Antibody replacements against Mini-ribonuclease 3

The target is Mini-ribonuclease 3 from Bacillota: MSEAGMGLAPVIAPMLPDGVPVSQLSPIVLAYIGDAVFEVYVRQMLIAKVVRKPNDLHRAAVRYVSAAAQAKLLRRWEPLLTEEEADIARRGRNAKSGQPPKNADPGEYRHATGLECLVGYLYYRGERDRLETLIGLAFADQPTNA

The starting antibody Fv, with each chain numbered sequentially: VH: QVQLQESGPGLVKPSETLSLTCTVSGFSVTDGYLHWVRQAPGKGLEWLGVIWPDGETFYNTPFTSRLTISVDTSKNQFSLKLSSVTAADTAVYYCARLKNADSTHWGQGTLVTVSS VL: EIVLTQSPDFQSVTPKEKVTITCRASQSVGSFLHWYQQKPDQSPKLLIKHVSSLASGIPSRFSGSGSGTDFTLTINSLEAEDAATYYCQQAIPEIWTFGQGTKLEIK

This is the structural model for those sequences.
């Protein structure tokens, strides 16, 4: 393990093919794993806040994992990203992919893919504290003038 | 090369609207998070608000009823309007662009004096 | 509302000495804490981002540290050109908040 970390370990250590650096994985592959990783964090954070019946947890989770919600969260992330992270998210937004879901806004779908690409990238790099910081932004109370 | 330059009247009468323009070059006003910050003479920095690339705006709470931030894509400019000004609004006004955490640029600032 | 309180408000310092400026947040700001330098009649200049990362072109004598609510800017071996006002900043996507500033003067 080449990085020192102080956060909670993820469920499974990242695994990559021999000789393939994370930065060379295609954006679609990064988004593929990032979709799953993002959902795990969302579900953990919902359960950690309050224990609910499964139906309530499903409804709450949709408000975070939908393409619209992910697109908005990426926009909240963008001013906080390093140049490297911004480049990864941009590659995800611009990645050639299949047809968006019916009724999905194409711009929202591309932004959601950008978010998932960055999440997958950070996961493979073992950047646990960074992931928790960024994803946690969706759950933190927004400061207001009070 | 990224540049921002504030412009507008240096003197504004009380109760009128302060109107400033930030002219930008080296990037599009739709690319980045565009902020206004002010600094009263001898005082610290005070954030006023931001306009996001998608046009969404967020204002510091004391200014929500008086402040408007907008963009003019045809002139590659963004602007600030602050209504019902008083002497307390006398300050140097800065525009700033945040592309991401590694890329922030500020204008030179322009002094606006509110005096009758 | 998040309030950032800096200490001290001003400090008179001798060149080549170590200077420490603190910033205390009224609630946790995570890693969204930055430092700016502002010289007289100049625009603010980003110095430190995300608590501890130097901005491009900033000399290595500047460093940042801290977590949660308590943060520190350190100048190791002060130079005469470091006389300026320093601001901590919390920056989240919807809101920027600045500390009240710390003015450094040369003795």
């Amino acid at each position: 393990m080449s990085e020192a970390g102080m956060g909670l370990a993820p469920v499974i250590a990242p695994m990559l093919p021999d000789g393939v650096p994370v930065s060379q994985l295609s954006p679609i592959v990064l988004a593929y794993i990032g979709d799953a990783v993002f959902e795990v964090y969302v579900r953990q954070m919902l359960i950690a806040k309050v224990v609910r019946k499964p139906n309530d947890l499903h409804r709450a989770a949709v408000r975070y994992v939908s393409a619209a919600a992910q697109a908005k969260l990426l926009r909240r992330w963008e001013p906080l990203l390093t140049e490297e992270e911004a480049d990864i998210a941009r590659r995800g937004r611009n990645a050639k992919s299949g047809q968006p879901p019916k009724n999905a806004d194409p711009g929202e779908y591309r932004h959601a893919t950008g978010l998932e690409c960055l999440v997958g990238y950070l996961y493979y790099r073992g950047e646990r504290d960074r992931l928790e910081t960024l994803i946690g932004l969706a759950f933190a109370d927004q400061p207001t003038n009070a | 090369q990224v540049q921002l330059q504030e412009s507008g009247p240096g003197l504004v009468k009380p109760s009128e609207t302060l109107s400033l323009t930030c002219t930008v070059s080296g990037f599009s006003v739709t690319d980045g998070y565009l902020h206004w910050v002010r600094q009263a003479p001898g005082k610290g920095l005070e954030w006023l608000g931001v306009i996001w690339p998608d046009g969404e705006t967020f204002y510091n709470t004391p200014f929500t009823s008086r402040l408007t931030i907008s963009v003019d894509t045809s002139k590659n400019q963004f602007s600030l309007k602050l209504s019902s000004v008083t002497a307390a609004d006398t300050a140097v006004y800065y525009c700033a662009r945040l592309k991401n955490a590694d890329s922030t640029h500020w204008g030179q600032g322009t002094l606006v004096t509110v005096s009758s | 509302e998040i309030v950032l309180t800096q200490s001290p408000d001003f400090q008179s310092v001798t060149p080549k000495e170590k200077v420490t400026i603190t910033c205390r947040a009224s609630q946790s700001v995570g890693s969204f804490l930055h430092w700016y330098q502002q010289k007289p009649d100049q625009s603010p200049k980003l110095l430190i981002k995300h608590v501890s990362s130097l901005a491009s072109g900033i000399p290595s004598r500047f460093s940042g540290s801290g977590s949660g609510t308590d943060f520190t800017l350190t100048i190791n071996s002060l130079e005469a050109e470091d006389a300026a006002t320093y601001y901590c900043q919390q920056a989240i996507p919807e809101i920027w908040t600045f500390g009240q500033g710390t003015k450094l003067e040369i003795k």

All structures and binding effects here are a model's predictions, plausible estimates that have not been measured.

1. What does heavy-chain Tyr33Lys do? The mutant is expected to be a much weaker binder, so the starting design remains the baseline. In CDR-H1, tyrosine rests against target Glu78 and Pro79 and hydrogen-bonds to Glu78 and the Arg75 backbone. The lysine mutant cannot be placed reliably, but a flexible chain probably substitutes poorly for the ring.

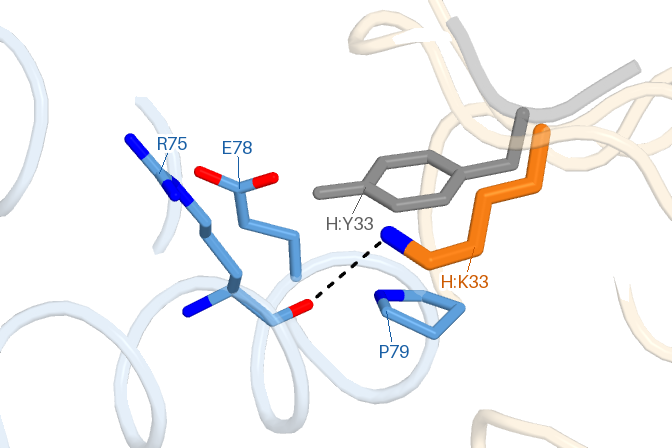
Heavy-chain Tyr33Lys, with the old side chain in gray, the new one in orange and target Arg75, Glu78 and Pro79 in blue. Throughout, dashed lines are the polar contacts of just the one model drawn; the description keeps to bonds found in a majority of the models.

2. How does light-chain Ile92Gly fare? It is expected to enhance affinity and joins the baseline. Isoleucine in CDR-L3 lies against target Pro143, whereas glycine only grazes Leu80, and some packing on target Pro79 and Glu83 disappears elsewhere. These contacts do not explain the gain, though glycine may let the loop bend more easily.

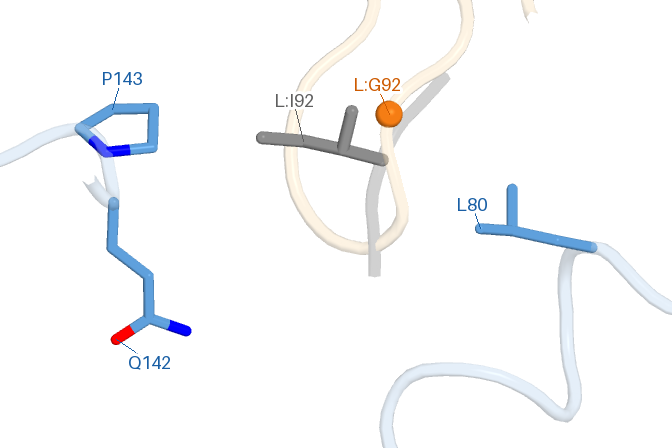
Light-chain Ile92Gly beside target Leu80, Gln142 and Pro143.

3. What about heavy-chain Tyr33Ile? A large drop in affinity is expected, and the baseline stands. Tyrosine covers target Pro79 in the current baseline, while the mutant's binding pose is uncertain. Hydrophobic character alone seems insufficient here.

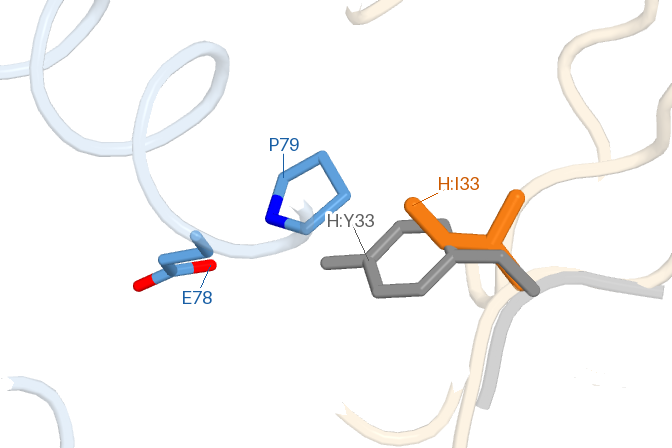
Heavy-chain Tyr33Ile, overlaid on the earlier design's pose, with target Glu78 and Pro79.

4. How does heavy-chain Tyr33Asp compare? It is expected to be a far weaker binder and is set aside. The ring that meets target Pro79 is gone, and no dependable pose emerges. Since positive, aliphatic and negative replacements all fare badly, the likely common cause is losing tyrosine's flat face, which suits a proline ring.

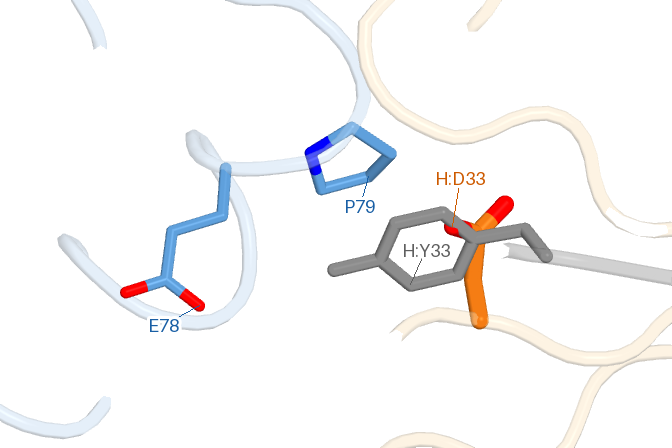
Heavy-chain Tyr33Asp near target Glu78 and Pro79.

5. What follows from heavy-chain Leu98Val? The mutant is expected to be a stronger binder and becomes the baseline. Both side chains touch target Pro79 from CDR-H3. With valine, heavy-chain Tyr33, Asn100 and Asp102 gain packing against target Arg75, Ala86 and Glu83, respectively, suggesting that the shorter residue lets its neighbours settle closer.

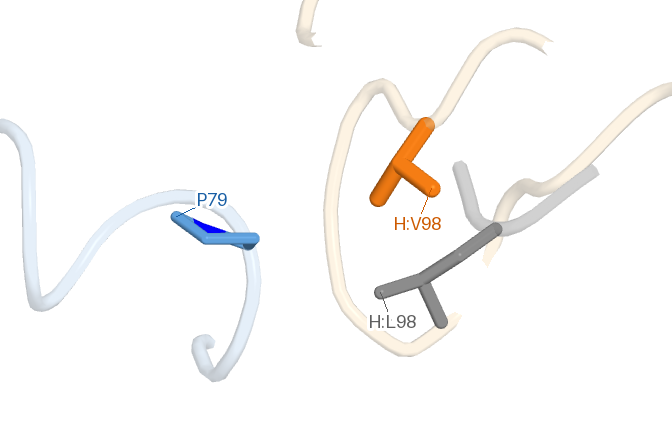
Heavy-chain Leu98Val with target Pro79.

6. What happens with heavy-chain Tyr33Ile/light-chain Ile95Val? The pair is expected to reduce affinity sharply and is dropped. Heavy-chain Ile33 still reaches target Pro79 but loses tyrosine's packing and hydrogen bonds at Arg75 and Glu78. In CDR-L3, valine gives up the contact with target Pro143. Tyr33Ile is very costly alone, so it could account for the result, leaving valine's share unknown.

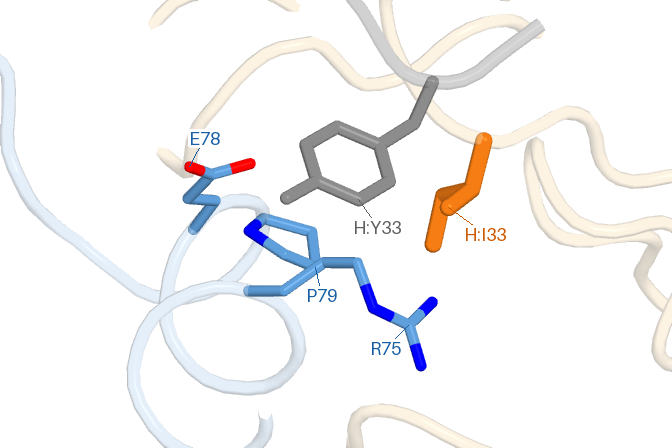
Heavy-chain Tyr33Ile beside target Arg75, Glu78 and Pro79.

7. What is the effect of light-chain Phe32Leu? Affinity is expected to stay about the same, and the baseline keeps phenylalanine. Either residue in CDR-L1 sits against target Leu80 and Thr133, so this patch appears to accept a hydrophobic side chain with or without a ring.

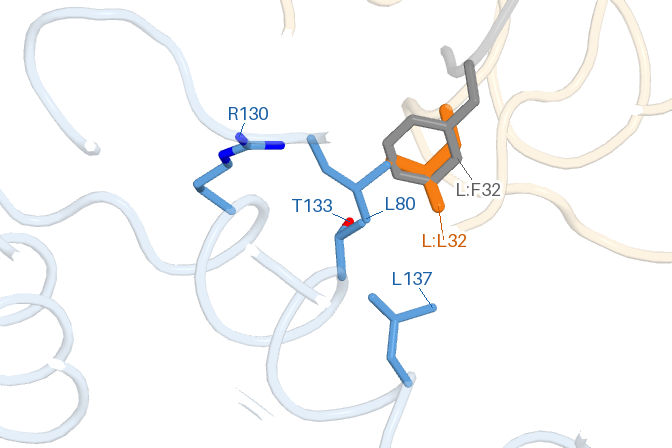
Light-chain Phe32Leu among target Leu80, Arg130, Thr133 and Leu137.

8. How does heavy-chain Asn100Tyr/light-chain Glu94Asn perform? A much weaker binder is expected, so neither replacement is kept. In CDR-H3, tyrosine touches target Glu83 and Ala86 but lacks asparagine's hydrogen bond to Glu83, and nearby heavy-chain Asp102 loses its hold on target Thr82 and Glu83. In CDR-L3, neutral asparagine forfeits the salt bridge to target Arg76. Either replacement, or both, could be responsible.

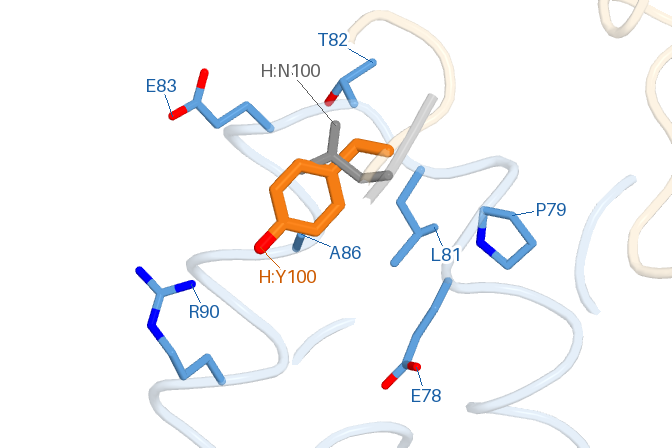
Heavy-chain Asn100Tyr with target residues including Thr82, Glu83 and Ala86.

9. What does heavy-chain Asp102Ser change? It is expected to reduce affinity greatly, and aspartate stays. In CDR-H3, aspartate fits against target Thr82 and Glu83 and hydrogen-bonds to the Glu83 backbone. Serine merely brushes this stretch, suggesting that the site depends on the carboxylate's reach and shape.

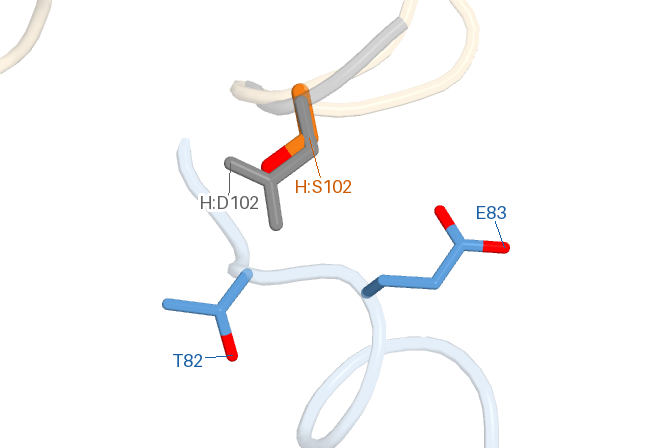
Heavy-chain Asp102Ser beside target Thr82 and Glu83.

10. And heavy-chain Asp102Tyr? This mutant is expected to be a far weaker binder, leaving the baseline unchanged. Its pose is too uncertain to show what replaces aspartate's contacts with target Thr82 and Glu83. With both a smaller and a larger residue disfavored, aspartate's particular fit to the backbone probably matters.

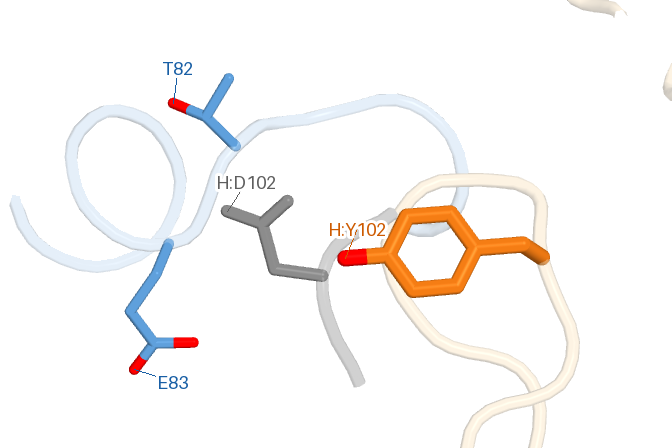
Heavy-chain Asp102Tyr, overlaid on the earlier design's pose, with target Thr82 and Glu83.

11. What comes of heavy-chain Glu56Arg/light-chain Glu94Asp? Affinity is expected to fall steeply, and both are discarded. In CDR-H2, a salt bridge to target Lys72 gives way to two positive charges close together. Light-chain Asp94 preserves the bridge to target Arg76 while its packing shifts from Gln142 to Pro143. Repulsion is a plausible cause, but neither replacement is tested alone.

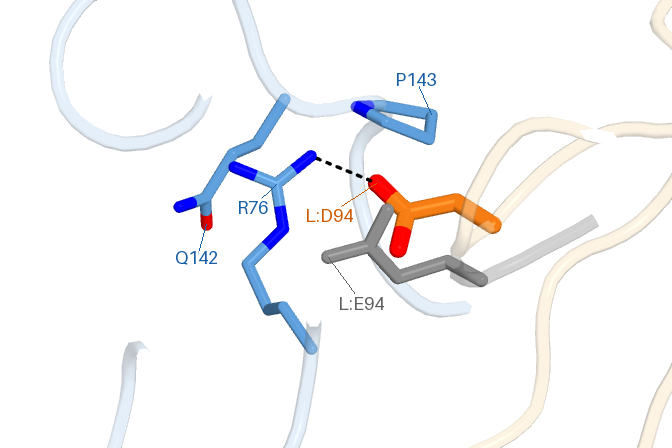
Light-chain Glu94Asp with target Arg76, Gln142 and Pro143.

12. Where does heavy-chain Trp52Asp/light-chain Ile95Tyr lead? The mutant is expected to be a weaker binder and is not retained. Tryptophan in CDR-H2 spans target Lys72, Arg75 and Arg76, whereas aspartate finds no lasting contact despite its complementary charge. Heavy-chain Tyr33 also loses its hydrogen bond to target Glu78. Light-chain Tyr95 maintains contact with target Pro143, so the heavy-chain losses seem likelier to matter, although the effects cannot be separated.

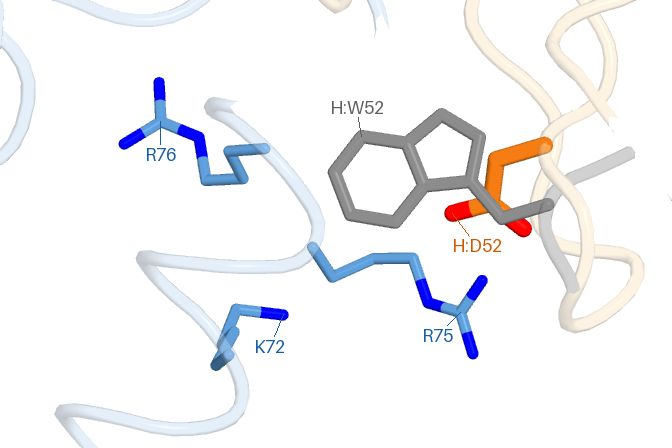
Heavy-chain Trp52Asp near target Lys72, Arg75 and Arg76.

13. How does light-chain Ser31Asp/Phe32Leu fare? The pair is expected to enhance affinity, and both enter the baseline. Serine has no stable target contact, but aspartate nestles against target Arg130 and Thr133, forming a salt bridge to the first and a hydrogen bond from its own backbone to the second. Leucine retains the packing on target Leu80 and Thr133. Because Phe32Leu alone changes little, the gain probably comes from aspartate, perhaps with leucine's help.

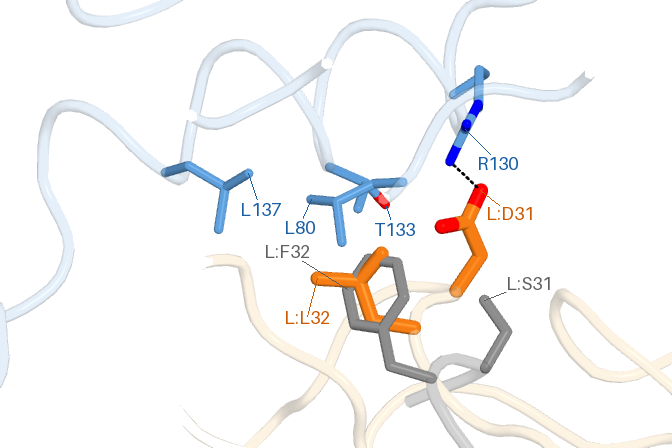
Light-chain Ser31Asp/Phe32Leu with target Leu80, Arg130, Thr133 and Leu137.

14. What about heavy-chain Val98Tyr? It is expected to reduce affinity, so valine remains. Tyrosine still meets target Pro79, but hydrogen bonds vanish between heavy-chain Tyr33 and target Glu78, and between the backbones of heavy-chain Ala101 and target Pro79. New CDR-H2 salt bridges to target Arg75 apparently do not compensate. Valine's advantage over both leucine and tyrosine suggests limited room.

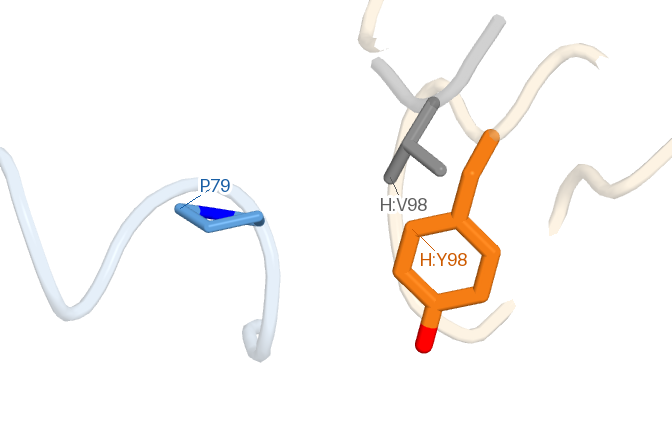
Heavy-chain Val98Tyr beside target Pro79.

15. What does light-chain Ile95Pro bring? A weaker binder is expected, and the baseline holds. Proline presses against target Pro143, which isoleucine now only skims. However, light-chain Asp31 loses its packing on target Arg130 and Thr133 and its hydrogen bond to Thr133. A stiffer CDR-L3 may shift how the light chain sits.

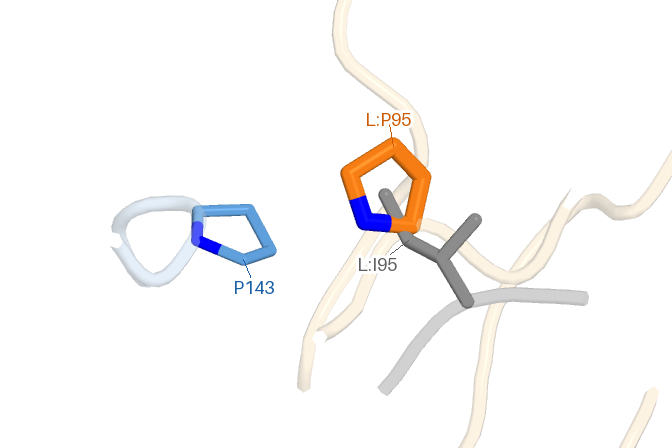
Light-chain Ile95Pro with target Pro143.

16. How does heavy-chain Phe58Tyr compare? It is expected to leave affinity essentially unchanged and is not adopted. Phenylalanine in CDR-H2 leans on target Asn145, while tyrosine makes only glancing contact with Pro143, Thr144 and Asn145. The added hydroxyl seems to find no useful partner on the target's tail.

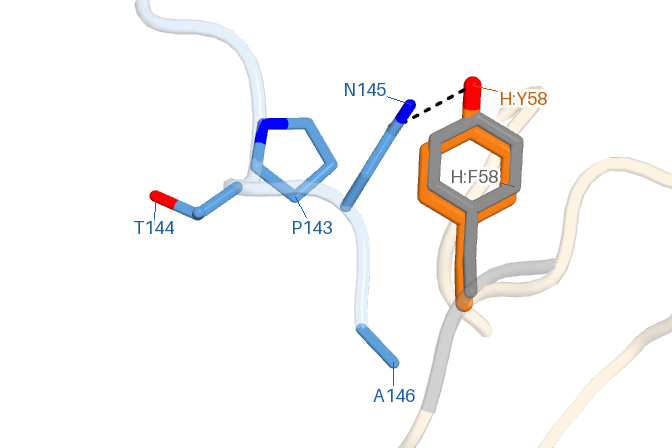
Heavy-chain Phe58Tyr near target Pro143, Thr144, Asn145 and Ala146.

The best design overall is mutant 13, which carries heavy-chain Leu98Val and light-chain Ser31Asp/Phe32Leu/Ile92Gly and is expected to be a much stronger binder than the start. Its interface is predicted with confidence, and its sequence is: VH: QVQLQESGPGLVKPSETLSLTCTVSGFSVTDGYLHWVRQAPGKGLEWLGVIWPDGETFYNTPFTSRLTISVDTSKNQFSLKLSSVTAADTAVYYCARVKNADSTHWGQGTLVTVSS VL: EIVLTQSPDFQSVTPKEKVTITCRASQSVGDLLHWYQQKPDQSPKLLIKHVSSLASGIPSRFSGSGSGTDFTLTINSLEAEDAATYYCQQAGPEIWTFGQGTKLEIK

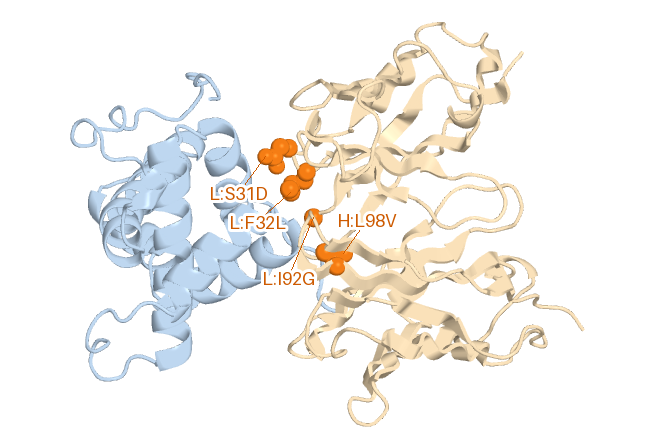
The whole final complex, with the target in pale blue, the binder in pale orange and side chains that differ from the start as orange spheres.

The predictions favor a binder that grips the target from Arg75 to Glu83 through close packing and hydrogen bonds, many to the backbone. On the heavy chain, the clearest preferences are tyrosine at 33, aspartate at 102 and compact valine at 98, with Ala101 pairing backbone to backbone. Heavy-chain Trp52 and Asn100, and light-chain Glu94 opposite target Arg76, also look worth keeping, though the evidence comes from paired replacements.

Elsewhere on the light chain, the predictions favor aspartate at 31 facing target Arg130, leucine or phenylalanine at 32, and glycine at 92. They argue against replacing heavy-chain Tyr33 or Asp102, adding bulk at heavy-chain 98, placing proline at light-chain 95 and, less certainly, putting a positive charge beside target Lys72.